# Swaps in a minibinder against an acyl-CoA thioesterase

The target is an acyl-CoA thioesterase from unclassified Chloroflexota.

Target sequence: MKLEALPRITASHLVKSIDLNHHGTLFAGRMAEWLVEAGFMTARQALNCTPDRLVCVRLHGMDFRKSVVGGETLVMEGRIAYVGRSSITVYVEAWPLRGENAVSTNGFVSFVHIMDERATPHGLEIEPPTEPEAKALWDLVVAERQRR

Starting binder: GVLFRIDVFFPYFESEDILQIDIAELRRQVEAEKAKVPPGSEEYDQLQSFFEAMVRFRERQAELLQ

Computed backbone of the complex, before any changes:
């Protein structure tokens, strides 16, 4: 199966006053929770599995680029970046809806498929991508995995 | 650019202990990043917020699988 056949997940959040630090910007922790949730939804959709079958094992390359202010609608997109035998990695991006829609935060969230608390093949087999954008994400994940 | 970057490795699963939380390692990673920025800065506060959220996330995840 080709990587681009896998679904992408979009989510939106209104940034409310309770989400802000004393500088009037979105707490990084709140952003991270939302991004992990977007990654989780994307991985579950791609694997068509129940939530108890996936555990988050890593957040990596998580770059906080621009602050987000209250009242913004924050949009997030998850897309599958890498599929191993028992693992799956989602590339996540978030941006506030403005004229530019510039990415405020992006990174990778990695999950492992489990059964009975053990890593278990998920059955999804993906050809290494050849399209430049998809290949770039795939290669970044491979490089990060080699650093363990 | 990038205001700050975080890379977090949750406890590596083994055949026996897939959800063992390594909060001490997460704390060490966050403290190393905080040491690179002025105390009291926005970046410093955001790293602390990130740490607290990730600890809560791992605790909830562990509860699901216990």
């Amino acid at each position: 199966m080709k990587l681009e056949a896998l679904p992408r997940i979009t989510a939106s959040h209104l940034v409310k006053s309770i989400d802000l630090n004393h500088h009037g910007t979105l707490f990084a922790g709140r952003m991270a929770e939302w991004l992990v949730e977007a990654g989780f939804m994307t991985a579950r959709q791609a694997l068509n599995c129940t939530p108890d079958r996936l555990v988050c094992v890593r957040l990596h390359g998580m770059d906080f680029r621009k602050s987000v202010v209250g009242g913004e609608t924050l949009v997030m997109e998850g897309r599958i970046a890498y599929v191993g035998r028992s693992s799956i990695t989602v590339y996540v991006e978030a941006w506030p809806l403005r004229g530019e829609n510039a990415v405020s935060t992006n990174g990778f969230v990695s999950f492992v498929h489990i059964m009975d608390e053990r890593a278990t093949p998920h059955g999804l087999e993906i050809e290494p991508p050849t399209e430049p954008e998809a290949k770039a994400l795939w290669d970044l994940v491979v490089a990060e995995r080699q650093r363990r | 650019g990038v205001l700050f970057r975080i890379d977090v490795f949750f406890p590596y699963f083994e055949s026996e202990d897939i959800l063992q939380i390594d909060i001490a390692e997460l704390r060490r990673q966050v403290e190393a990043e905080k040491a690179k920025v002025p105390p009291g800065s926005e970046e410093y506060d955001q790293l602390q917020s990130f740490f607290e959220a990730m600890v809560r996330f791992r605790e909830r995840q562990a509860e699901l699988l216990q």

Every structure and binding outcome here is computed, not measured.

## Step 1: A53->V

Problem: What does A53->V do in the binder's helix 2?

Solution: Predicted binding is weaker. A53 lies against target G29 and E33, and with valine the complex cannot be placed reliably. The spot probably has little room for a branched side chain.

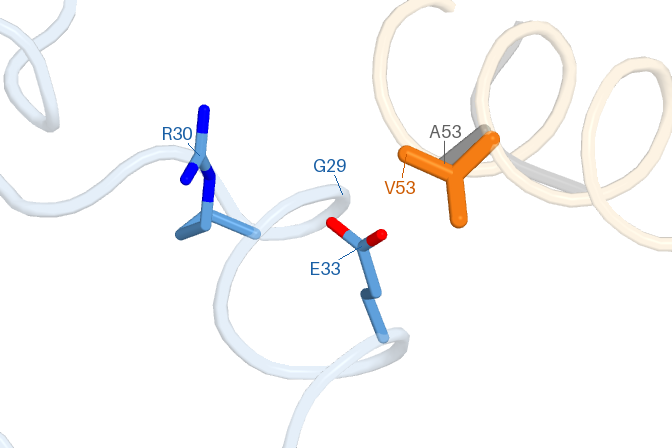
A53->V near target G29, R30 and E33, with the old side chain gray, the new one orange and target residues blue. Here and below, any dashes link polar atoms that lie close in one sampled model; the text goes by what most predictions agree on, which may be fewer bonds.

## Step 2: S49->N

Problem: How does S49->N, in the same helix, fare?

Solution: It brings a predicted gain and enters the working design. Like serine, asparagine touches target F27 and hydrogen-bonds to the G29 backbone, but it also reaches the A28 backbone. That extra bond may explain the gain, although binder M54 loses contact with target A32 and L59.

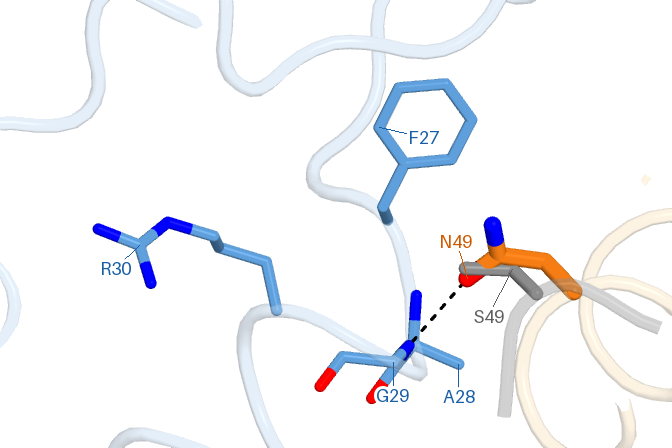
S49->N beside target F27, A28, G29 and R30.

## Step 3: V2->L

Problem: Does V2->L, in the binder's opening loop, matter?

Solution: The swap is predicted to be neutral and is not kept. Both side chains rest against target D63 and R65, so the extra carbon finds no new partner.

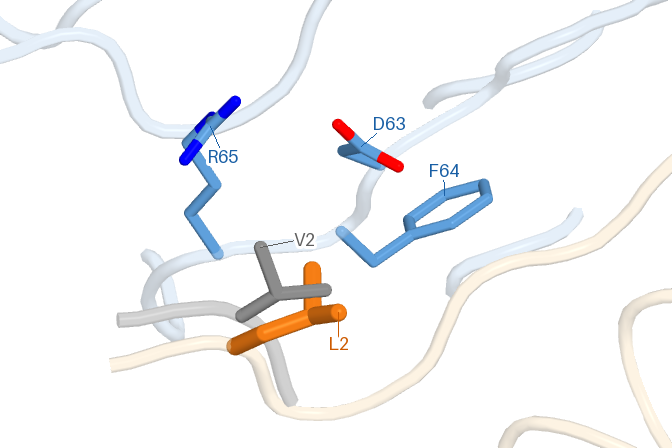
V2->L with target D63, F64 and R65.

## Step 4: F4->R

Problem: What follows from F4->R in the binder's strand?

Solution: Predicted affinity is lower, so F4 stays. Arginine preserves the backbone hydrogen bond to target F64 but gives up the packing against it, probably because a charged group replaces an aromatic ring poorly. Further off, binder E42 and D45 lose hydrogen bonds to target S67 and H23, respectively.

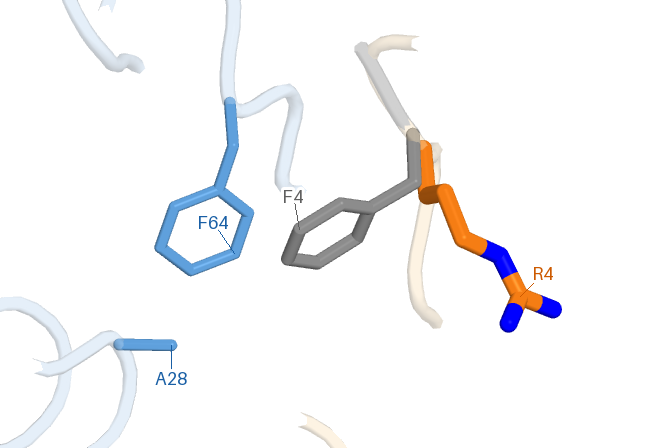
F4->R near target A28 and F64.

## Step 5: I6->M and L19->Y

Problem: What happens with I6->M in the strand and L19->Y in a loop?

Solution: Predicted affinity is about unchanged, and neither is kept. Methionine retains the backbone bond to target M62, which needs no particular side chain, and tyrosine meets target V55 as leucine does. A new salt bridge from binder E14 to target R118 brings no evident net benefit.

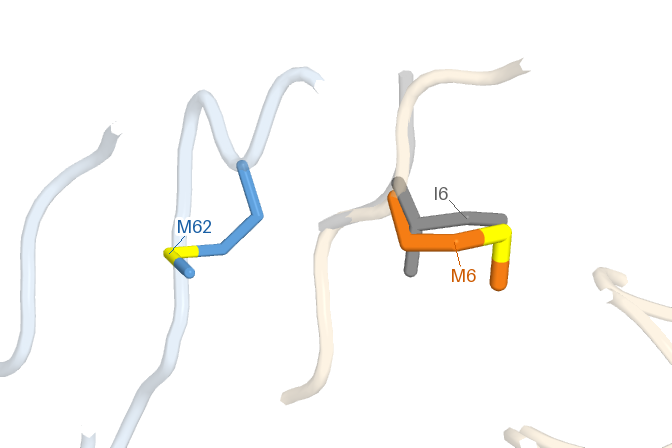
I6->M beside target M62.

## Step 6: Q46->F

Problem: What is the effect of Q46->F in helix 2?

Solution: The result is a large predicted loss. Q46 hydrogen-bonds to target N21 and the backbones of L26 and A28 while lying against F27 and A28. Phenylalanine's ring cannot supply those bonds, which may be why no dependable binding arrangement emerges.

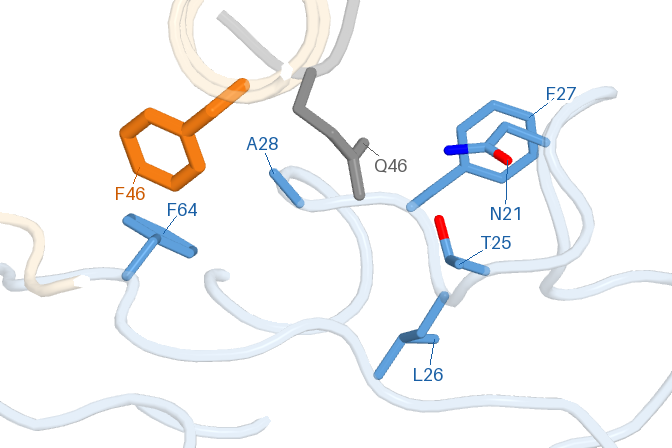
Q46->F, laid onto the earlier design's pose, with target N21, T25, L26, F27, A28 and F64.

## Step 7: D7->E and E42->L

Problem: How do D7->E in the strand and E42->L in helix 2 fare together?

Solution: Predicted binding is much weaker, and both are dropped. Leucine still touches target H23 but forfeits E42's hydrogen bonds to target T25 and S67. Binder E7 lacks D7's bond to the target G61 backbone and sits by H60, near the like-charged E144. Either swap could be responsible.

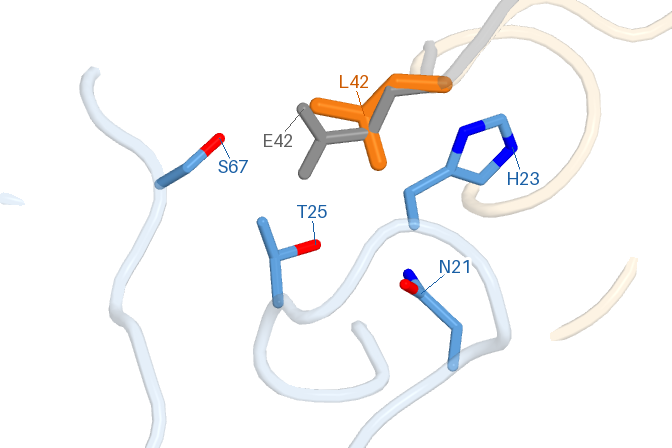
E42->L among target N21, H23, T25 and S67.

## Step 8: L64->R

Problem: What does L64->R do near the end of helix 2?

Solution: Predicted affinity is higher, and R64 joins the working design. Leucine has no lasting contact with the target, whereas arginine hydrogen-bonds to the backbones of target P51 and L54. Its long side chain and donor-rich tip appear well suited to reaching exposed carbonyls.

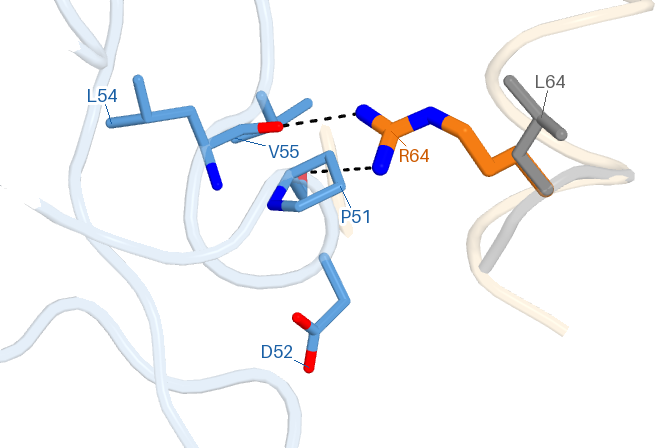
L64->R near target P51, D52, L54 and V55.

## Step 9: F9->Q

Problem: How does the binder's strand respond to F9->Q?

Solution: There is no appreciable predicted change, and F9 remains. Glutamine lies along target R58 as phenylalanine does, suggesting that this contact needs no ring.

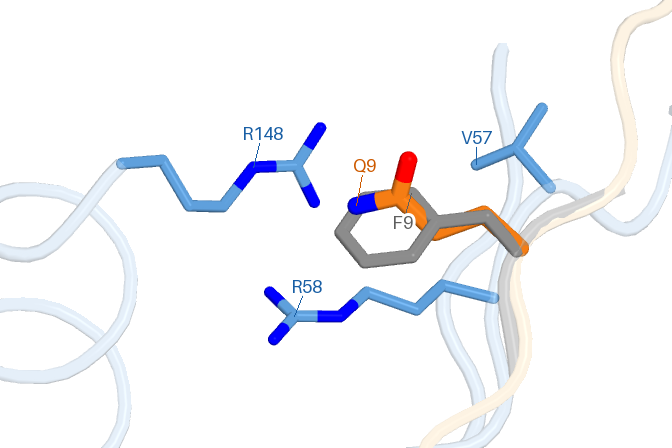
F9->Q with target V57, R58 and R148.

## Step 10: Q46->V

Problem: What about Q46->V in the binder?

Solution: This swap is predicted to be strongly deleterious, and the modelled placement is unreliable. Valine cannot reproduce glutamine's bonds to target N21, L26 and A28. Since small and large nonpolar replacements both fare badly, the missing amide is a likelier cause than bulk alone.

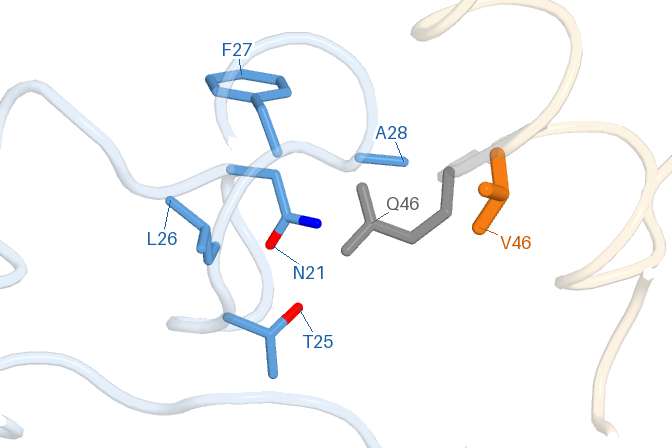
Q46->V with target N21, T25, L26, F27 and A28.

## Step 11: S41->I

Problem: What comes of S41->I in the loop before helix 2?

Solution: Predicted affinity is far lower, so serine stays. Both residues only graze target H23, and binder R5 loses its contact with target G61. These small differences do not explain so large a loss.

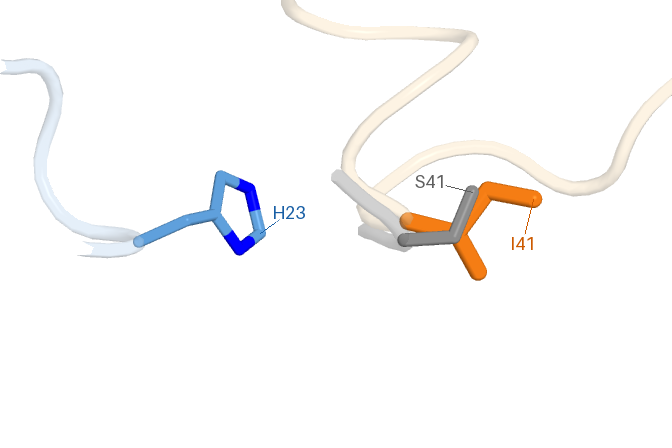
S41->I near target H23.

## Step 12: D7->N

Problem: What does removing a binder charge through D7->N do?

Solution: Predicted binding is about the same, and D7 stays. Asparagine gives up the salt bridge to target R58 but keeps the H60 contact and the bond to the G61 backbone. The charge therefore seems dispensable.

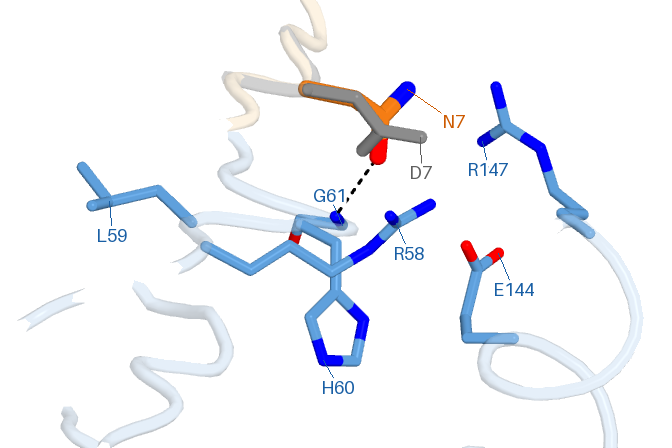
D7->N amid target R58, L59, H60, G61, E144 and R147.

## Step 13: F9->R and E43->I

Problem: What results from F9->R in the strand plus E43->I in helix 2?

Solution: The pair is predicted to be beneficial and enters the working design. R9 keeps the contact with target R58 despite their like charges, and binder position 43 has no persistent target partner before or after. The contacts do not explain the gain, and neither swap can be credited alone.

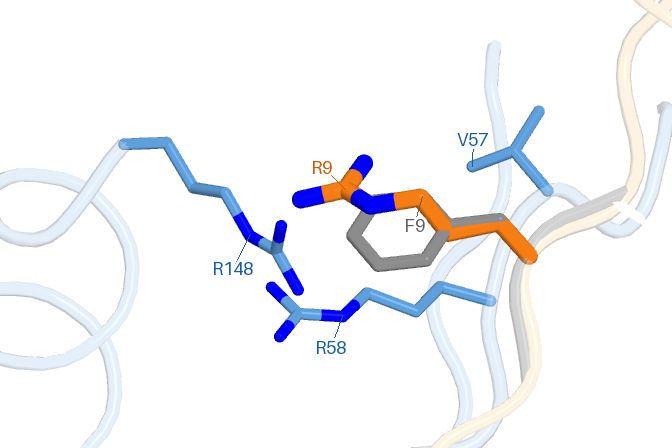
F9->R with target V57, R58 and R148.

## Step 14: F4->M and D45->T

Problem: How do F4->M in the strand and D45->T in helix 2 turn out?

Solution: Together they give a predicted loss and are set aside. Methionine keeps both the backbone bond and the packing with target F64. Threonine still hydrogen-bonds to target H23 and also touches N21 and H22. Binder F13 loses contact with target I114 and E117, which may contribute, but the cause is unresolved.

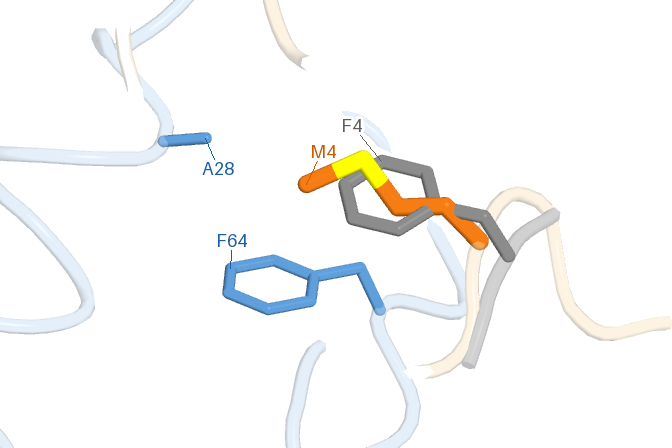
F4->M near target A28 and F64.

## Step 15: D17->G and I21->L

Problem: What is the effect of the binder loop swaps D17->G and I21->L?

Solution: Predicted binding is stronger, and both join the working design. D17, I21 and L21 have no regular target contacts, and G17 merely brushes target E117. However, binder Y12 leaves target V55, V57 and V112 to meet E117 and hydrogen-bond to its backbone, while binder V8 settles against target L59. The benefit may be indirect, through a reshaped loop.

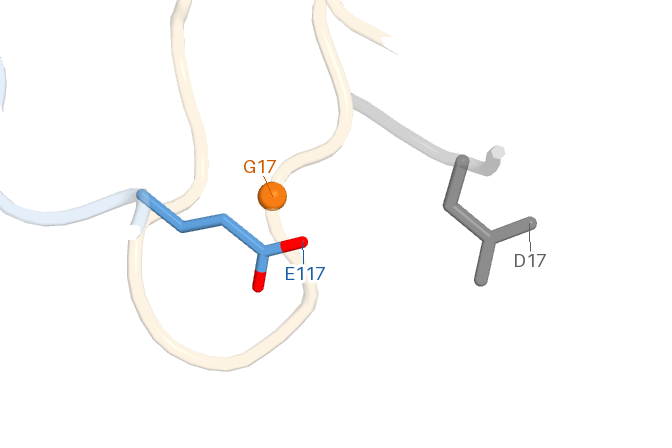
D17->G near target E117, with the old binder laid onto the new pose.

## Step 16: Y12->F and E14->S

Problem: What do the binder loop swaps Y12->F and E14->S do?

Solution: They are predicted to be deleterious and are not kept. Phenylalanine, lacking the hydroxyl, loses Y12's bond to the target E117 backbone and lies against V55, I114 and A119. Serine loses E14's contacts with target R118 and A119, including a bond to the A119 backbone. Either lost anchor could matter.

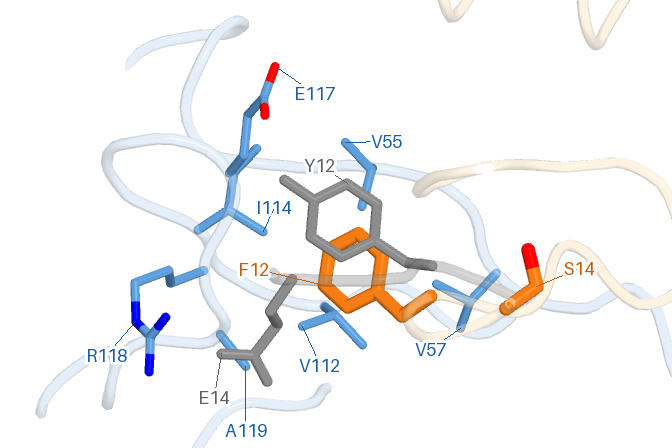
Y12->F and E14->S with target V55, V57, V112, I114, E117, R118 and A119.

## The final design

The best design is that of step 15, carrying F9->R, D17->G, I21->L, E43->I, S49->N and L64->R. Its predicted binding is much stronger than the starting binder's, and its interface is modelled with confidence, though N49's bond to target A28 no longer appears.

Final binder: GVLFRIDVRFPYFESEGILQLDIAELRRQVEAEKAKVPPGSEIYDQLQNFFEAMVRFRERQAERLQ

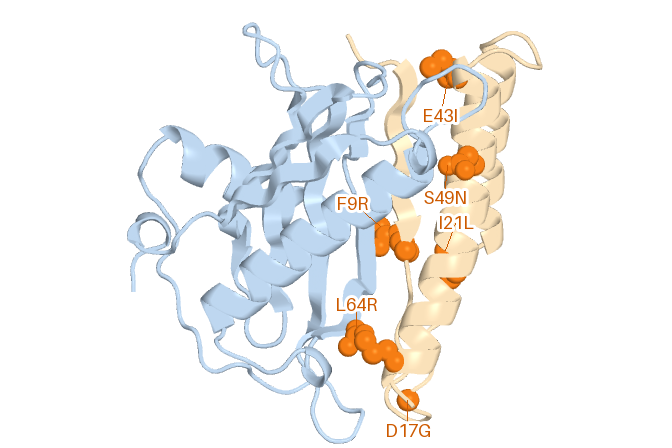
The final complex, with the target pale blue, the binder pale orange and side chains that differ from the start as orange spheres.

## What this target wants

The predictions favor a binder whose residues 3 to 10 pair through backbone bonds with target F64, M62, L59 and V57. Phenylalanine is preferred to arginine at binder position 4, while positions 2, 6, 7 and 9 seem more forgiving.

Along helix 2, they favor side chains that hydrogen-bond to the target's backbone: above all Q46, with N49 and R64. Small A53 suits target G29, and aromatic F50 and F57 cover target A32 and V36, respectively. Binder E42, Y12 and E14 add polar anchors, though each is tested only alongside another swap.

The predictions argue against nonpolar replacements for binder Q46, valine at 53 and, for unclear reasons, isoleucine at 41.